Designing a minibinder against a Micromonosporaceae permease

How can a small protein hold on to a surface where aromatic rings and aliphatic side chains lie among charged groups and exposed backbone? Covering the nonpolar parts is usually favorable, but any polar group buried along the way needs a partner to replace its water. That is the problem posed by this site on a Micromonosporaceae permease, whose sequence here may be just one domain of the protein. All structures and outcomes below are computed predictions, with no experimental test behind them.

Target sequence: MAYSLLVNEPFVLGDAKAVRWVVHPPQDPYGDGYVYAIATELHEDGMTAATIAKVDGIYVDLATTLSGFMESLAADWQGWDGIRTWQSLGRELTIDARHDGRGQVSLGVTLRAPGLDRDDTAWSATTTFVVEAGEEMTRLAADLTHFLRP

Starting binder, 92 residues: GKALIIIIEDKNGKTAKVTIPIPPGFDMDSAKNKRSPVELAYGLIEQQIASKFNPDDVKVVKINGKEIAPEDLTEEEAKKVVDKVLEELKNQ

The binder meets the target with its second strand, the following loop and its first helix. Each step makes one substitution in the parent, meaning the best design so far. Substituted residues always belong to the binder.

Helix residue Gln47 rests against the target's Gln87 and hydrogen-bonds to its backbone. Does Gln47→Arg improve the modelled fit? Prediction: yes, binding improves greatly. Arginine keeps those contacts, forms a salt bridge with the target's Asp56, hydrogen-bonds to the Thr64 backbone and lies against Trp86. Its reach and positive charge probably suit this cluster of oxygen atoms. This variant becomes the parent.

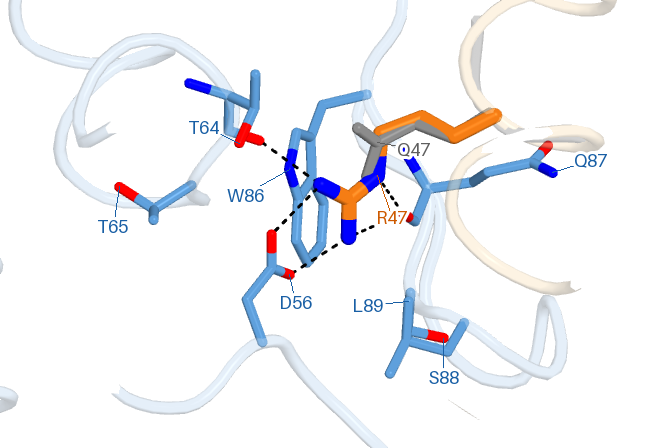
Gln47→Arg near target Asp56, Thr64, Trp86 and Gln87, with the old side chain gray, the new one orange and target residues blue. Throughout, dashed lines are the polar contacts of just the one model drawn; the description keeps to bonds found in a majority of the models.

Leu44, a helical turn earlier, touches the target's Leu89. Would Leu44→Phe tighten or loosen the predicted grip? Prediction: loosen it considerably. The ring reaches the target's Asp56 and Val60 as well as Leu89, but it may crowd the space beside the new salt bridge. Leucine stays.

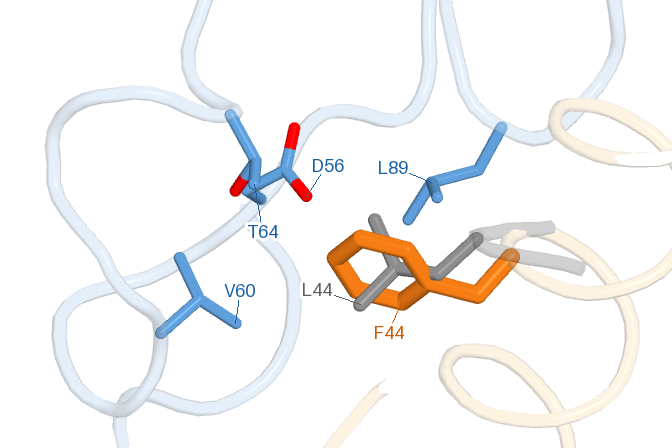
Leu44→Phe with target Asp56, Val60, Thr64 and Leu89.

In the strand, Ile20 sits against the target's Tyr34. What is the net effect of Ile20→Leu on computed binding? Prediction: a net loss. Leucine leaves Tyr34 and only grazes the target's Tyr59 and Val60. Isoleucine branches nearer the backbone, which favors strands and probably holds it against the ring, so it is retained.

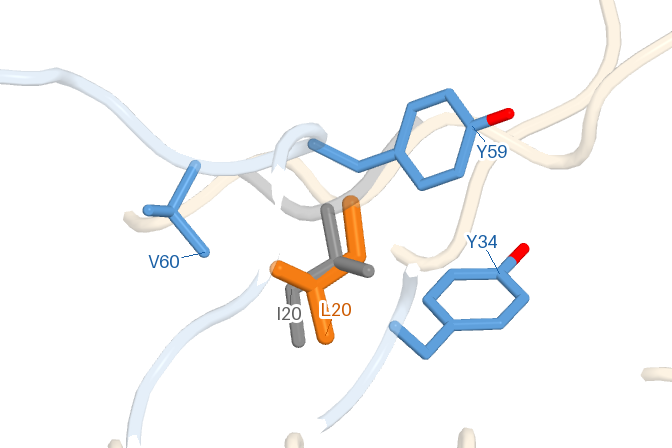
Ile20→Leu with target Tyr34, Tyr59 and Val60.

Return to Leu44 and its contact with the target's Leu89. Does Leu44→Tyr make the modelled surfaces more complementary? Prediction: no, binding worsens sharply. The hydroxyl hydrogen-bonds to the target's Asp56 and Thr64, while binder Arg47 loses its packing against Gln87. Both aromatic replacements fare badly, suggesting excess bulk that hydrogen bonds cannot offset. The parent stands.

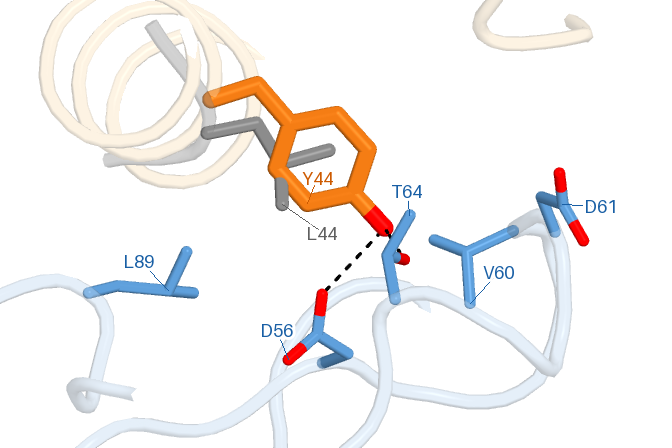
Leu44→Tyr with target Asp56, Val60, Thr64 and Leu89.

Ser36, in the helix, nestles against the target's Tyr30 and Tyr34 and hydrogen-bonds to Asp32. Would Ser36→Ala strengthen or weaken the expected hold? Prediction: neither, likely. Alanine gives up the hydrogen bond but still touches both tyrosines, so small size may matter more than the hydroxyl. With no clear gain, serine remains.

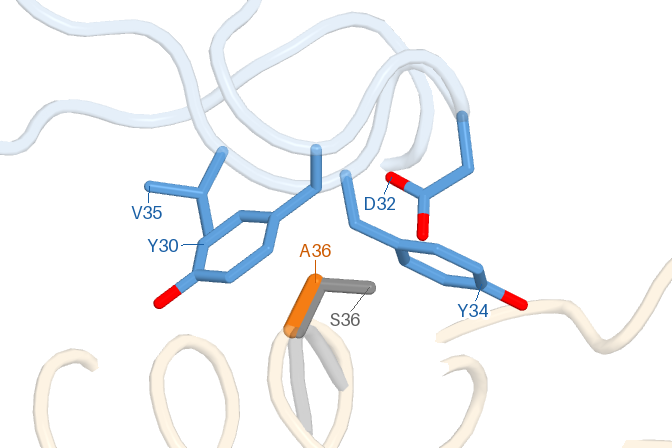
Ser36→Ala with target Tyr30, Asp32 and Tyr34.

Consider Ile20 again, against the target's Tyr34. How does Ile20→Arg change computed binding overall? Prediction: a large net loss. Arginine leaves Tyr34 for the target's Val60, a salt bridge with Asp56 and a hydrogen bond to Thr64. Binder Arg47 already uses those last two partners, and it loses contact with Trp86. Competition between the arginines may compound the loss of ring packing, and the substitution is dropped.

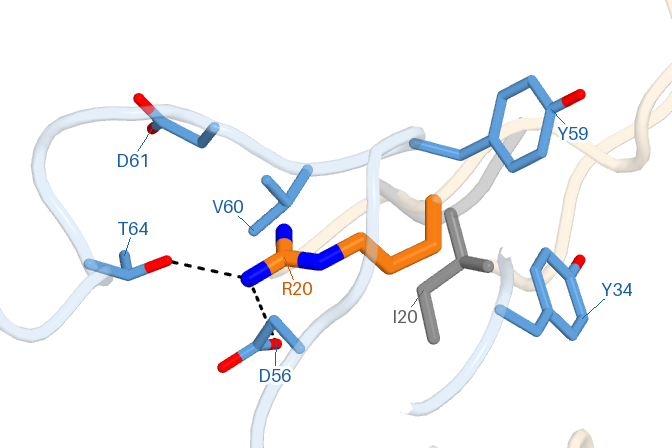
Ile20→Arg with target Tyr34, Asp56, Val60 and Thr64.

Ser36 still touches the target's Tyr30, Tyr34 and Asp32. Does Ser36→Glu give a better modelled match? Prediction: no, binding worsens. Glutamate brings negative charge close to the target's Asp28 and Asp32, and binder Arg35 and Glu39 each lose an interaction with Tyr30. Since alanine is tolerated, repulsion and added size are likelier causes than the missing hydroxyl. Serine stays.

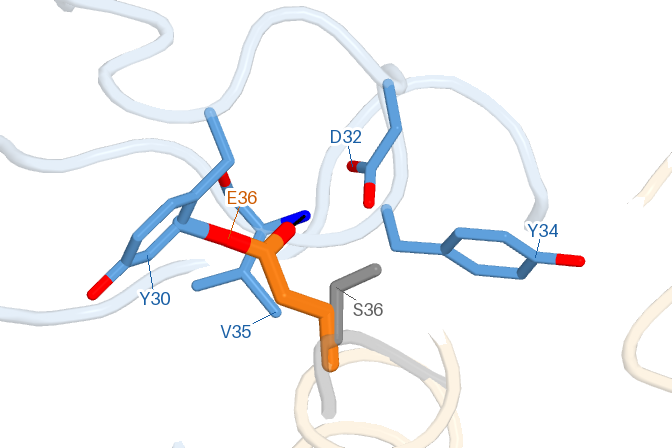
Ser36→Glu with target Tyr30, Asp32, Tyr34 and Val35.

Helix residue Glu39 hydrogen-bonds to the target's Tyr30, touches Val35 and forms a salt bridge with Lys54. Would Glu39→Asp tighten or loosen the predicted grip? Prediction: loosen it. Aspartate keeps only the bond to Tyr30. It carries the same charge but is one carbon shorter, apparently too short to reach Lys54. Glutamate is kept.

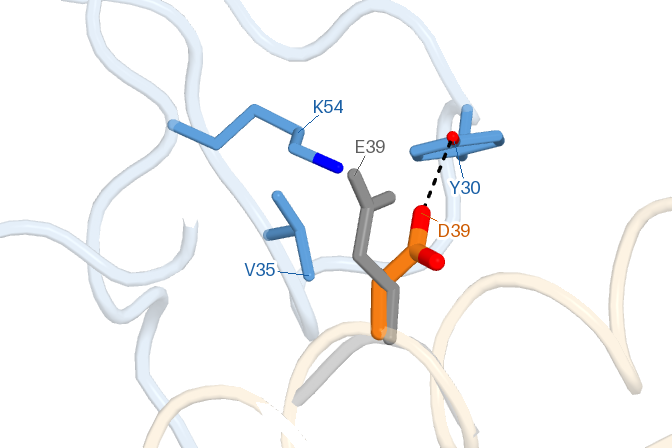
Glu39→Asp with target Tyr30, Val35 and Lys54.

Arg47 links the target's Asp56, Thr64, Trp86 and Gln87. What is the net computed effect of Arg47→Glu? Prediction: a large loss in binding. Only the packing against Gln87 survives. A carboxylate cannot donate hydrogen bonds to backbone oxygens and should be repelled by Asp56, which supports the explanation for the first step. Arginine remains.

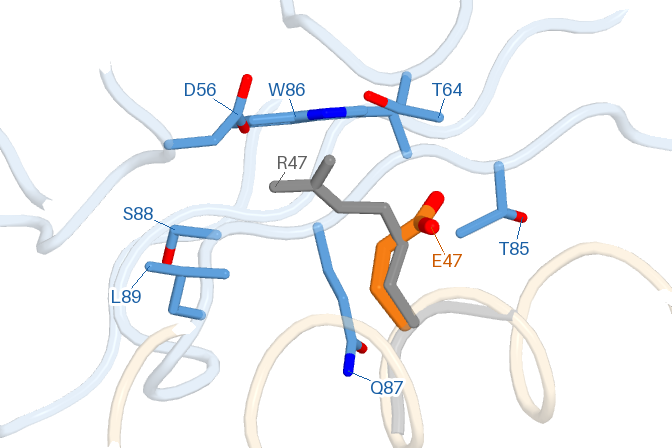
Arg47→Glu with target Asp56, Thr64, Trp86 and Gln87.

In the loop, Pro23 lies against the target's Tyr59. Does Pro23→Glu improve modelled complementarity? Prediction: no, binding becomes much worse. The binder adopts a different pose, in which glutamate has no lasting contact with the target. Losing a nonpolar partner for the tyrosine may be responsible, though the shift makes any local explanation uncertain. Proline stays.

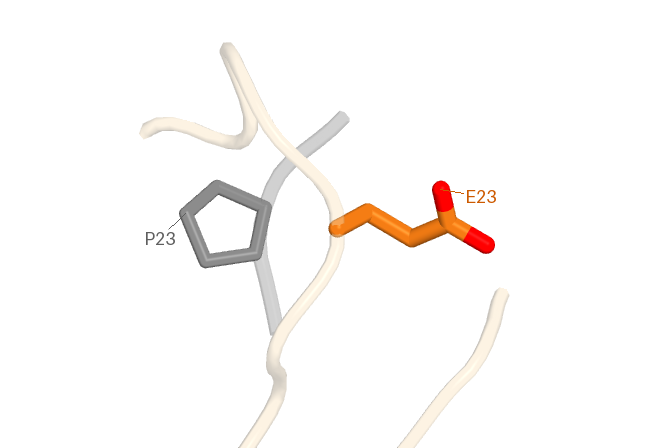
Pro23→Glu with the old binder laid onto the new pose, where no target residue is close enough to be drawn.

Farther along the helix, Ser51 just brushes the target's Thr85. Would Ser51→Asp firm up or slacken the expected hold? Prediction: slacken it. Aspartate also makes only slight contact with Thr85, and binder Arg47 loses its packing against Gln87. The new charge seems to find no partner, so the parent is unchanged.

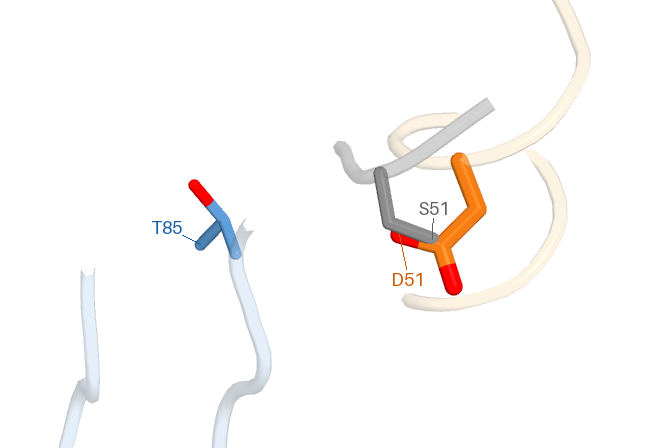
Ser51→Asp with target Thr85.

Ser51 therefore still skims the target's Thr85. What does Ser51→His do to computed binding on balance? Prediction: a large net loss. The variant cannot be placed reliably on the target, so there are no trustworthy contacts to explain the result. It is set aside.

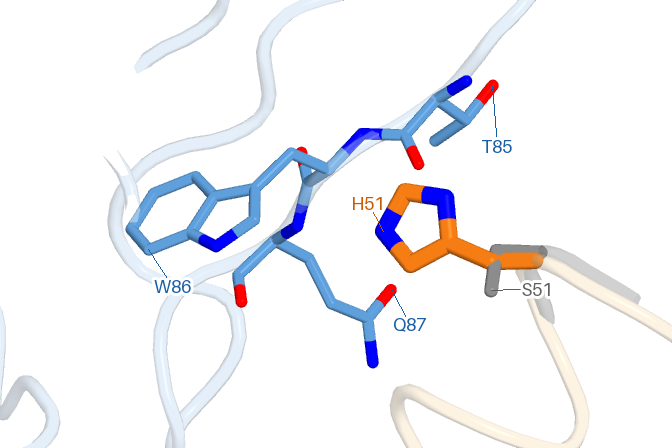
Ser51→His laid onto the earlier design's pose, with target Thr85, Trp86 and Gln87.

From that same light contact with the target's Thr85, does Ser51→Gln improve the modelled fit? Prediction: yes, binding improves. Glutamine settles against Thr85 and hydrogen-bonds to its backbone, while binder Arg47 gains a hydrogen bond to Thr64. A flexible, neutral amide seems to span the gap in a way that serine, aspartate and histidine do not. This variant becomes the parent.

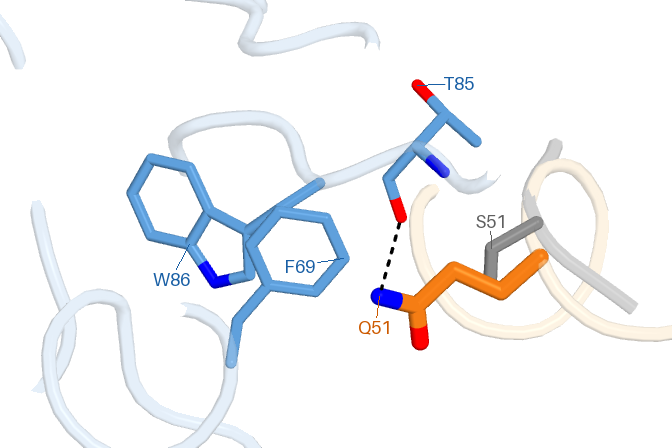
Ser51→Gln with target Phe69, Thr85 and Trp86.

Back in the loop, Pro23 touches the target's Tyr59. Would Pro23→Val tighten or loosen the predicted grip? Prediction: probably neither. Valine keeps Tyr59, touches the target's Tyr34 and hydrogen-bonds to it through the binder backbone, all without clear benefit. Taken with the glutamate result, this suggests that compact nonpolar character matters more than the proline ring itself. Proline is retained.

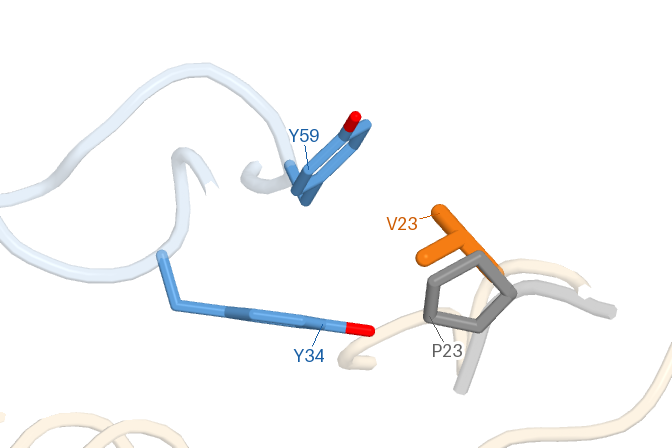
Pro23→Val with target Tyr34 and Tyr59.

Pro37, in the helix, rests on the target's Tyr34. What is the net effect of Pro37→Leu on computed binding? Prediction: a net gain. Leucine touches the same tyrosine, and binder Lys32 gains contact with the target's Tyr30. These contacts do not fully explain the gain, but leucine may cover the ring better or steady the helix by restoring a backbone NH. This variant becomes the parent.

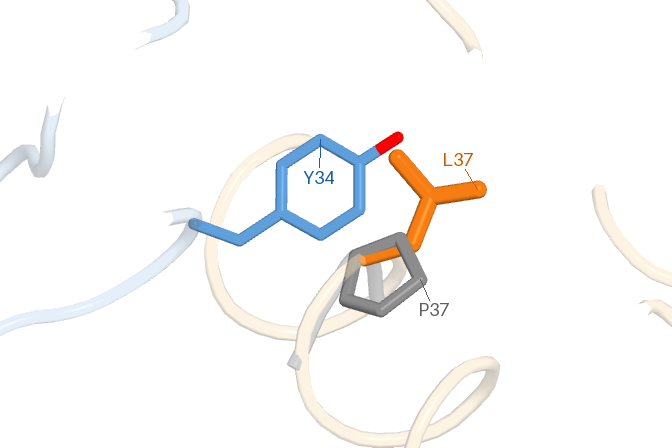
Pro37→Leu with target Tyr34.

Helix residue Glu46 lies alongside the target's Arg118 and forms a salt bridge with it. Does Glu46→Pro improve the modelled interface? Prediction: no, binding worsens greatly. The salt bridge disappears, and proline only grazes the target's Arg91. Binder Arg47 also loses a hydrogen bond to Thr64, and Gln51 its packing against Thr85. Proline probably distorts the helix, so the lost charge cannot be blamed alone. Glutamate stays.

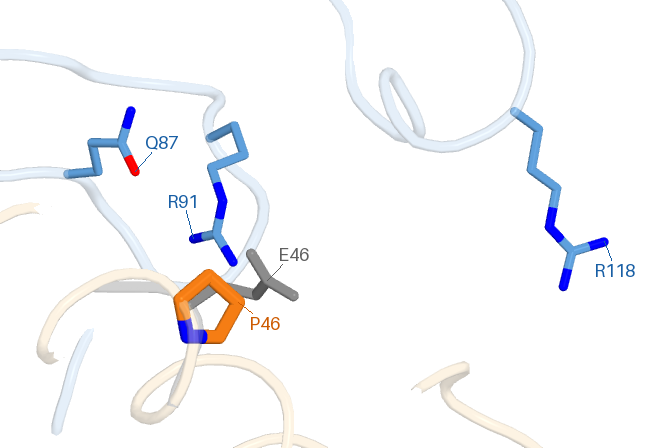
Glu46→Pro with target Gln87, Arg91 and Arg118.

Gln48, also in the helix, makes only glancing contact with the target's Thr64. Would Gln48→Met strengthen or weaken the expected hold? Prediction: neither, likely. Methionine finds no consistent partner on the target, suggesting that this position contributes little. Glutamine is kept.

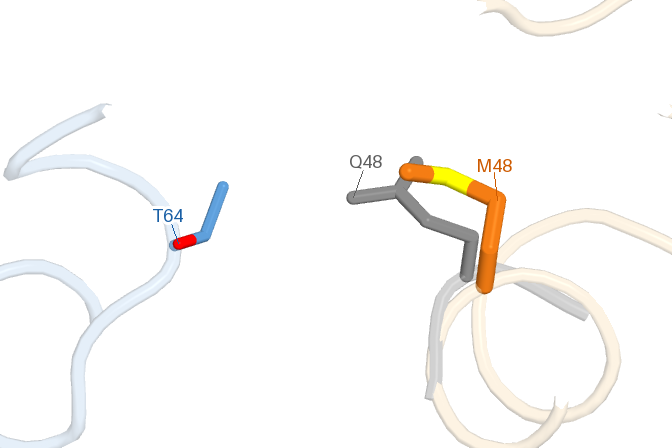
Gln48→Met with target Thr64.

The best design overall carries Gln47→Arg, Ser51→Gln and Pro37→Leu. It is predicted to bind far better than the starting design, and its interface is modelled with confidence.

Final binder: GKALIIIIEDKNGKTAKVTIPIPPGFDMDSAKNKRSLVELAYGLIERQIAQKFNPDDVKVVKINGKEIAPEDLTEEEAKKVVDKVLEELKNQ

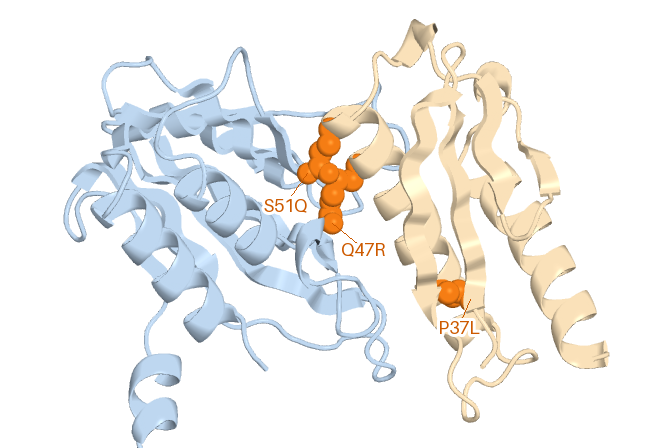
The final complex, with the target pale blue, the binder pale orange and the side chains that differ from the start as orange spheres.

So what does this target want? The predictions favor arginine at binder position 47, where it meets the target's Asp56, Thr64, Trp86 and Gln87, and glutamine at 51, reaching the Thr85 backbone. They favor full-length glutamate at 39 for the target's Lys54, and glutamate in an unbroken helix at 46, facing Arg118.

The nonpolar contacts appear to depend on shape. The predictions favor binder Ile20 and Leu37 against the target's Tyr34, proline or valine at 23 against Tyr59, serine or alanine at 36 between the tyrosines, and Leu44 against Leu89. Binder Pro21, Phe26 and Leu40 also line this surface, though they are never varied.

The predictions disfavor aromatic rings at 44, leucine or arginine at 20, proline at 46, histidine at 51, and acidic side chains at 23, 36, 47 and 51. Extra contacts alone are a poor guide: a new side chain seems to help most when it reaches an available partner without disturbing its neighbors.